Side chains at a nanobody interface with a YdeI/OmpD-associated protein

The starting design is a 114-residue nanobody (VHH) placed against a mostly helical surface of a YdeI/OmpD-associated family protein from Sphingomonadales. All structures and binding effects described here are computed, not measured.

Target sequence: MTANAADPDFRHDTPDLFTAAFDGDPALKARWDALTDLSRNEYICWVTSANQQATVDKRFARLAEEVLEGKRRPCCWPGCPHRRETARNFIAP

Starting nanobody: QVQLVETGGGLVQPGGSLRLSCTASGFTSSTVLMTWYRQAPGKQRELVAVIFRRGSGTWYTDSVRGRFTISRDNTKNMVYLQMNSLKPEDTAVYYCNVDGNDSWGQGTQVTVSS

Numbering runs sequentially along each chain and follows no antibody scheme. In the binder's CDR2, V50 lies against target L17, W59 against target D16 and L17, and F52 against a nonpolar target patch of L17, A20, A21 and F60. Binder R54 forms a salt bridge with target D25 and leans on target L68, while binder S56 shares a backbone hydrogen bond with target G24.

Elsewhere on the binder, V32 in CDR1 and D99 in CDR3 meet target A61, and L33 in CDR1 meets target D57. Framework residues Y37 and L47 rest on target Q53, with Y37 also hydrogen-bonding to target D57. Each mutant is made from, and compared with, the best design so far, called the incumbent.

1. The predicted affinity of the R54L, D99V mutant comes out behind the incumbent's. Leucine cannot keep the salt bridge to target D25, and valine changes the group facing target A61. No reliable binding orientation emerges, and either substitution could be responsible.

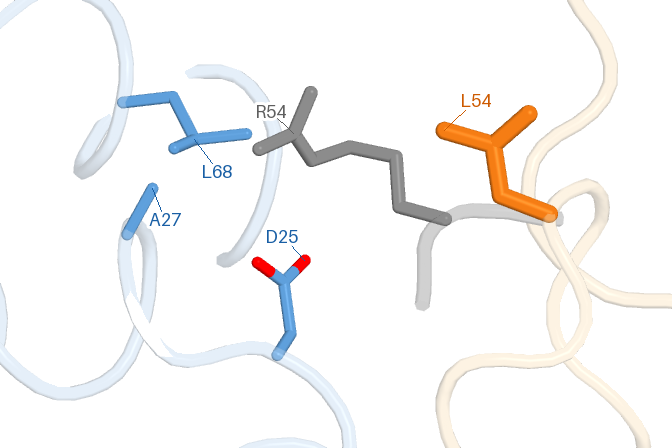
R54L is overlaid on the earlier pose near target D25, A27 and L68, with the old side chain gray, the new one orange and target residues blue. In every panel, a dashed line is a polar contact in that particular model; a bond that most other predictions lack is treated as absent in the text.

2. Following L33D, predicted binding is greatly reduced. Binder L33 lies against target D57, so aspartate would bring two negative charges together while removing nonpolar surface. This is an inference, since the mutant's placement is uncertain.

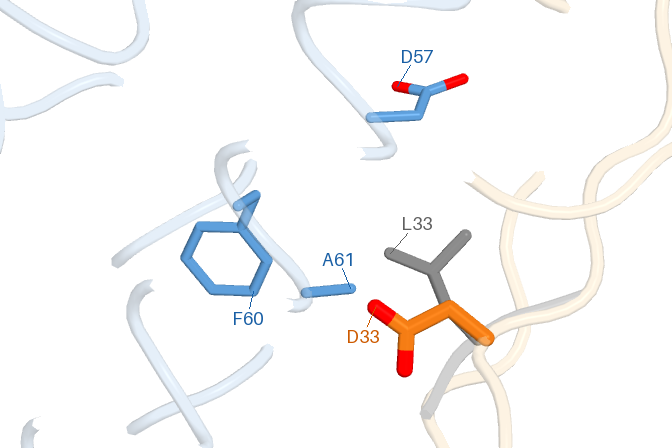
L33D is overlaid on the earlier pose beside target D57, F60 and A61.

3. Modeled here is S29D with V50L, and the pair appears to enhance binding. Binder position 29, in CDR1, has no consistent target contact before or after. Position 50 still meets target L17, while binder W59 loses that contact. These contacts neither explain the gain nor assign it to one substitution. The mutant becomes the incumbent.

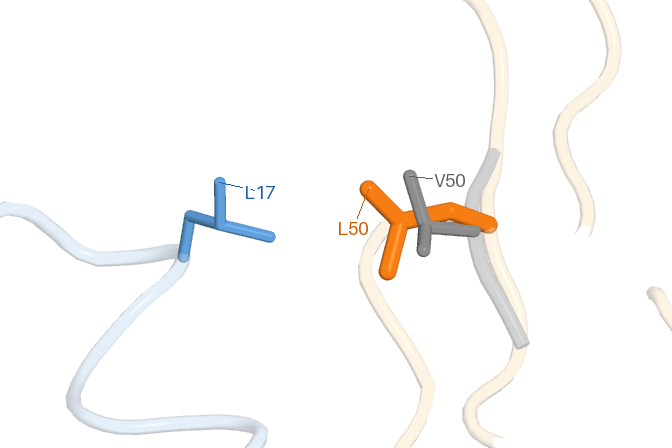
V50L is shown beside target L17.

4. Next is L33R, and the prediction is much weaker binding. Arginine might seem a natural partner for target D57, yet the complex has no dependable arrangement. With both charges faring badly, leucine's size and nonpolar surface probably matter more than charge pairing.

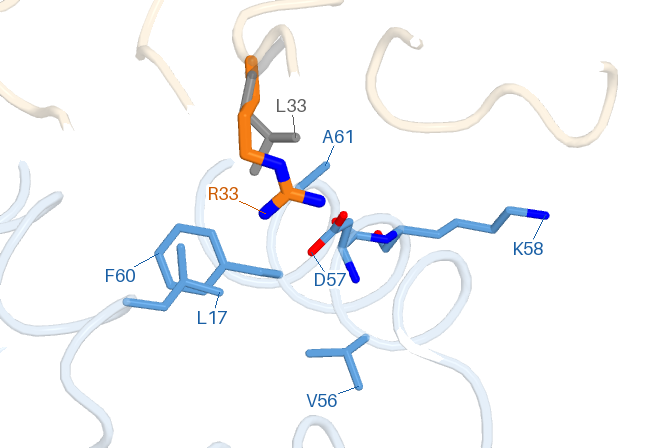
L33R is overlaid on the earlier pose among target residues including L17, D57, F60 and A61.

5. The computed effect of R53I with G55T on binding is an improvement. In CDR2, position 53 makes no lasting target contact with either side chain. G55 only grazes target G24, whereas T55 rests on both G24 and D25 of that target loop. Binder L33 loses target D57, binder F52 loses target F60, and binder S56 loses its backbone hydrogen bond. Threonine's added surface may outweigh these losses, but its effect is not isolated. Both substitutions are carried forward.

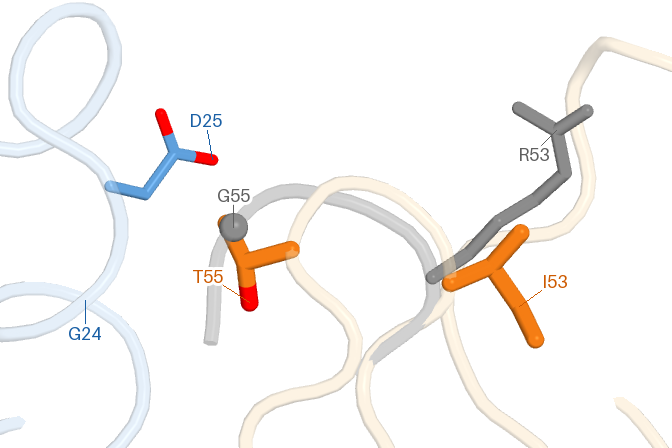
G55T and R53I are shown with target G24 and D25.

6. Set against the incumbent, the V32N, R54N mutant comes out far behind in predicted affinity. Binder V32 now sits against target A61 and A64, nonpolar partners that offer an amide little. At binder position 54, asparagine lacks the charge to pair with target D25. Either change could account for the poorly defined complex.

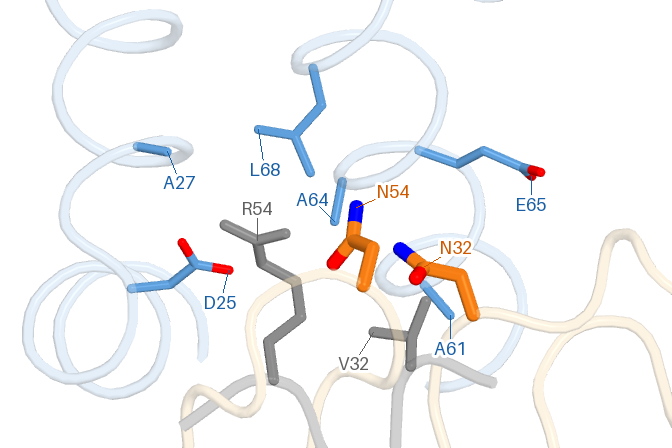
V32N and R54N are shown with target residues including D25, A61, A64 and L68.

7. Following R54Y, modeled binding is sharply reduced, and the binder has no convincing placement. Tyrosine is large and could in principle cover target L68, but it cannot form a salt bridge with target D25. Bulk alone seems not to replace arginine.

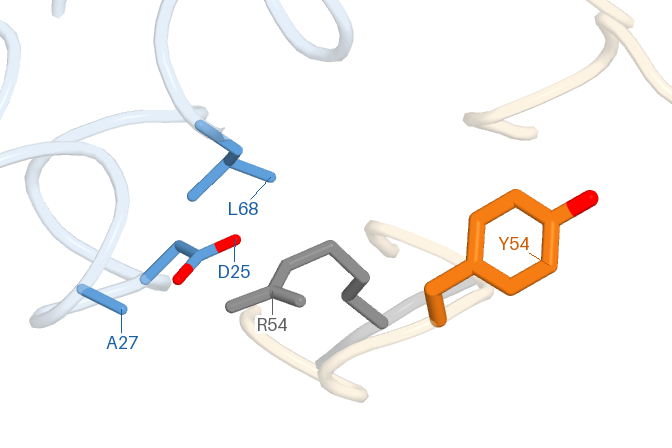
R54Y is shown near target D25, A27 and L68.

8. Modeled in this case is L50V, a return to the starting residue, and it appears to enhance binding. Both side chains touch target L17, but with valine, binder W59 gains a contact with target D16. The smaller residue may leave the tryptophan more room to settle. This also suggests that leucine was not the source of the gain in mutant 3, although the background has changed. V50 is kept.

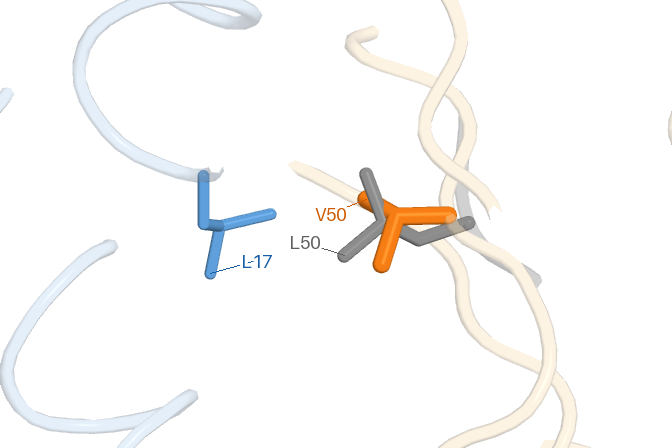
L50V is shown beside target L17.

9. For R54I, the prediction is a large loss of binding. Arginine reaches both target D25 and L68, whereas isoleucine holds no consistent contact with the target. A shorter, branched hydrocarbon apparently supplies neither the reach nor the charge this site calls for.

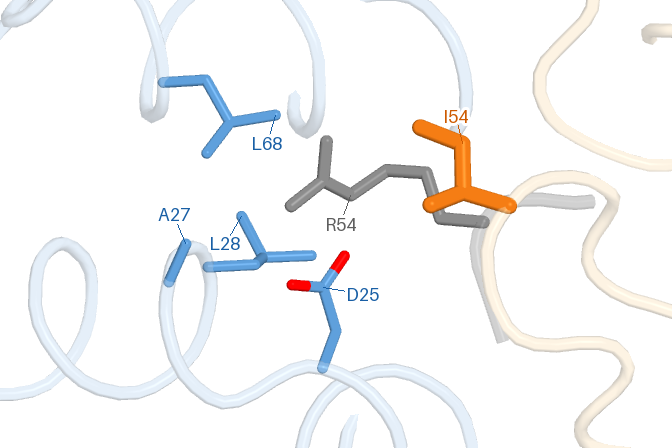
R54I is shown with target D25, A27, L28 and L68.

10. The expected effect of V32L with F52M on binding is a large reduction. Leucine may crowd target A61 and A64, while methionine puts a flexible chain where a flat ring covers target L17, A20 and A21. The mutant's orientation is unresolved, and the two effects cannot be separated.

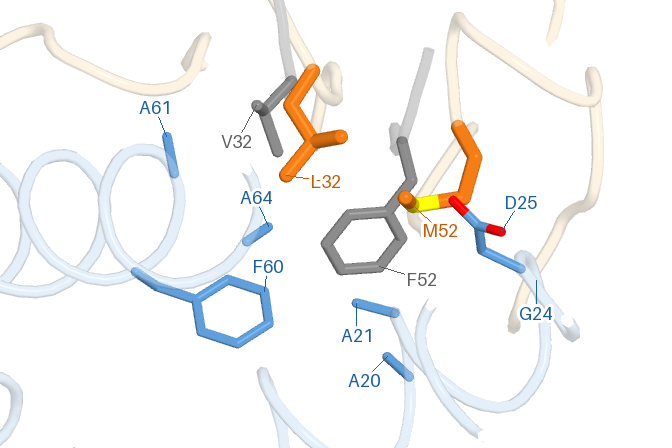
F52M and V32L are shown with target residues including A20, A21, A61 and A64.

11. The computed affinity of the L33V, R54V mutant falls far behind the incumbent's. Binder L33 now rests on target F60, which a shorter valine may not reach, and valine at binder position 54 cannot pair with target D25. No trustworthy complex is obtained. Since replacing R54 alone has been so costly, this says little about L33V.

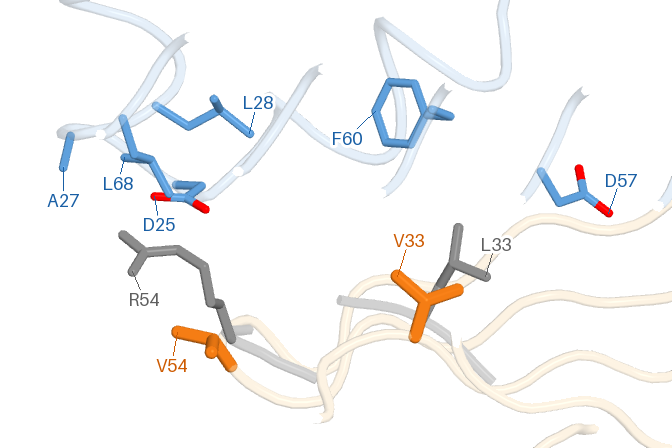
R54V and L33V are overlaid on the earlier pose near target residues including D25, D57, F60 and L68.

12. Following R54V with D99R, predicted binding is greatly reduced. The partner for target D25 is again removed, and a long, positive side chain replaces the short acid beside target A61. The binder's position becomes uncertain. An arginine in CDR3 does not compensate, though its own effect remains unknown.

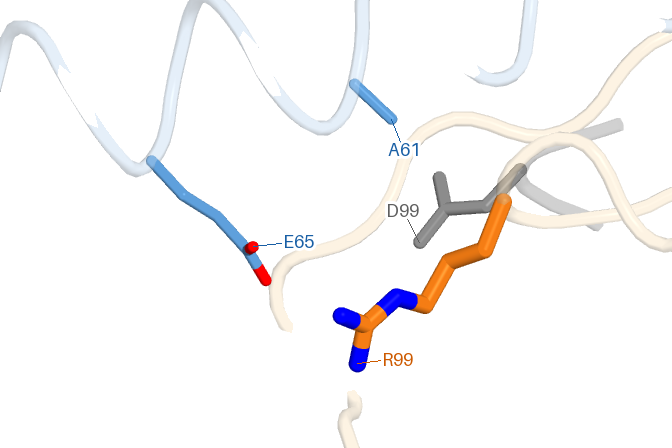
D99R is overlaid on the earlier pose near target A61 and E65.

13. Modeling F52L with D102Q suggests severely impaired binding, with no well-defined complex. Leucine stays nonpolar but offers less surface than the ring to target L17, A20 and A21. In the incumbent, D102 of CDR3 forms a salt bridge with target K58, which neutral glutamine cannot preserve. Either loss may matter.

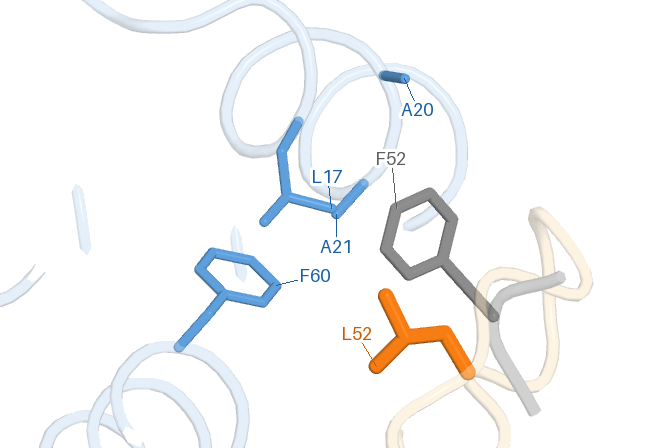
F52L is shown with target L17, A20, A21 and F60.

14. Consider L33K with F52V, for which the prediction is much weaker binding. Lysine would put a charge where leucine meets target F60, and valine would cover less of the patch around target L17. Both explanations are plausible, but the substitutions come together and the modeled arrangement is unreliable.

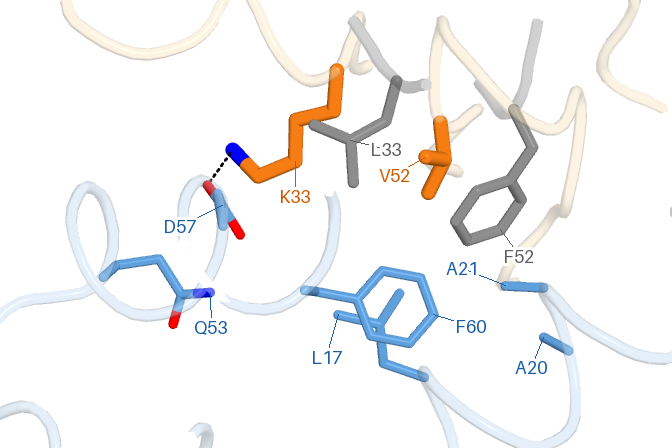
F52V and L33K are shown with target residues including L17, A20, A21, D57 and F60.

15. The computed effect of S30K on binding is roughly neutral. Serine and lysine alike only brush target E65 from this CDR1 position, and no salt bridge appears. Opposite charges at a solvent-exposed rim often gain little, which may be the case here. The incumbent keeps S30.

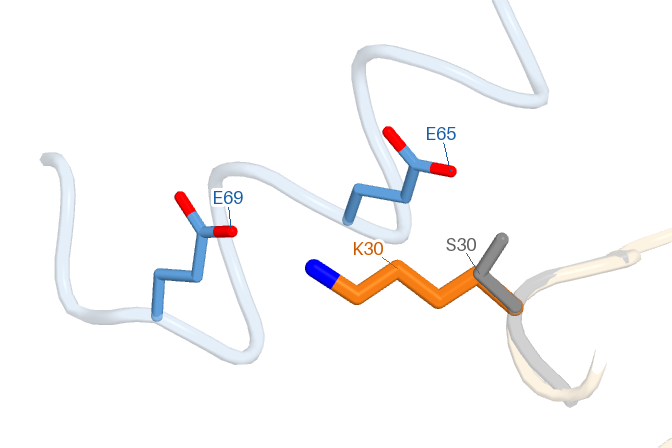
S30K is shown near target E65 and E69.

16. The predicted affinity of the F52D mutant comes out far behind, and its placement is in doubt. Aspartate removes the ring from target L17, A20 and A21 and brings a charge that is costly to bury among them. This single substitution supports the inference that the patch needs a nonpolar partner.

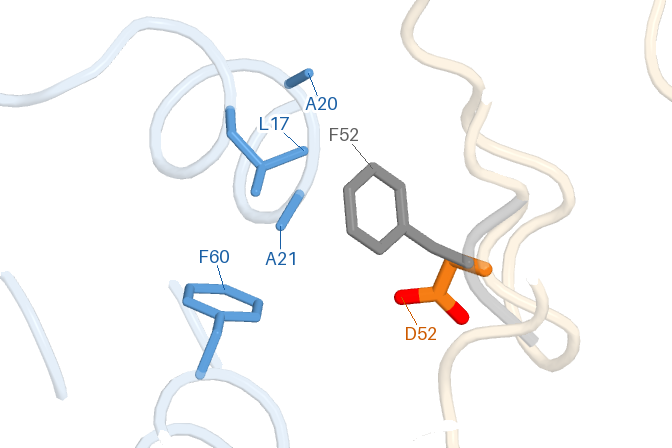
F52D is overlaid on the earlier pose beside target L17, A20, A21 and F60.

17. Following G100I, modeled binding is sharply reduced. G100 in CDR3 makes only glancing contact with target A54, D57 and K58, but light contact need not mean spare room. Isoleucine may collide with that helix or disfavor a backbone shape that glycine allows. Without a dependable structure, both remain possible.

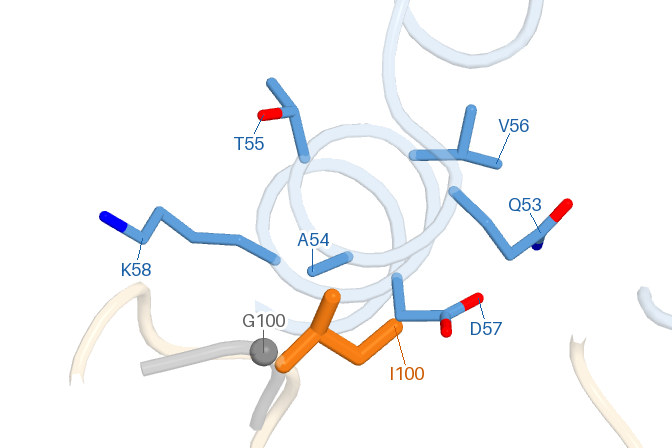
G100I is overlaid on the earlier pose along target Q53 to K58.

The best design overall is mutant 8, which differs from the start by S29D, R53I and G55T. It is predicted to bind far better than the start, and its interface is modeled with confidence.

Final nanobody: QVQLVETGGGLVQPGGSLRLSCTASGFTDSTVLMTWYRQAPGKQRELVAVIFIRTSGTWYTDSVRGRFTISRDNTKNMVYLQMNSLKPEDTAVYYCNVDGNDSWGQGTQVTVSS

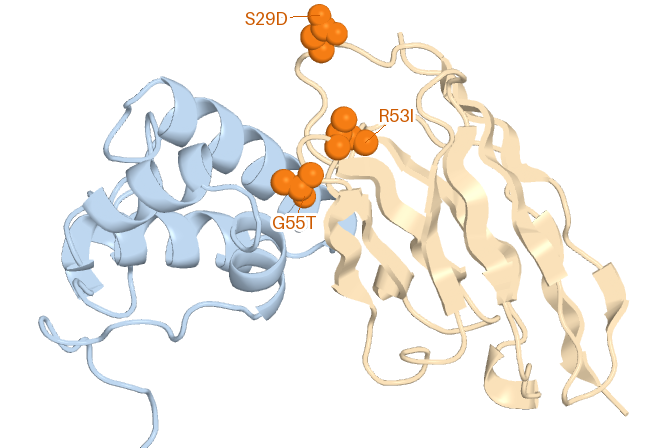
The final complex is shown with the target pale blue, the binder pale orange and side chains that differ from the start as orange spheres.

Against this target, the predictions favor a nonpolar center flanked by charged and polar partners. On the binder, that means an aromatic F52 over target L17, A20 and A21, leucine at 33 against target F60, and valine in preference to leucine at 50. They also favor the long, positive R54 between target D25 and L68, and glycine at 100.

Other contacts in the best model have less direct support, having been changed only in pairs or not at all. Binder V32 and D99 meet target A61, T55 covers target G24 and D25, and D102 pairs with target K58. Binder W59 and Y37 hydrogen-bond to target D16 and D57 respectively, while framework L47 and W104 lie along the helix bearing target Q53 and A54.

The predictions argue against either charge at binder position 33, an acid at 52, an uncharged replacement at 54, and a bulky branched residue at 100.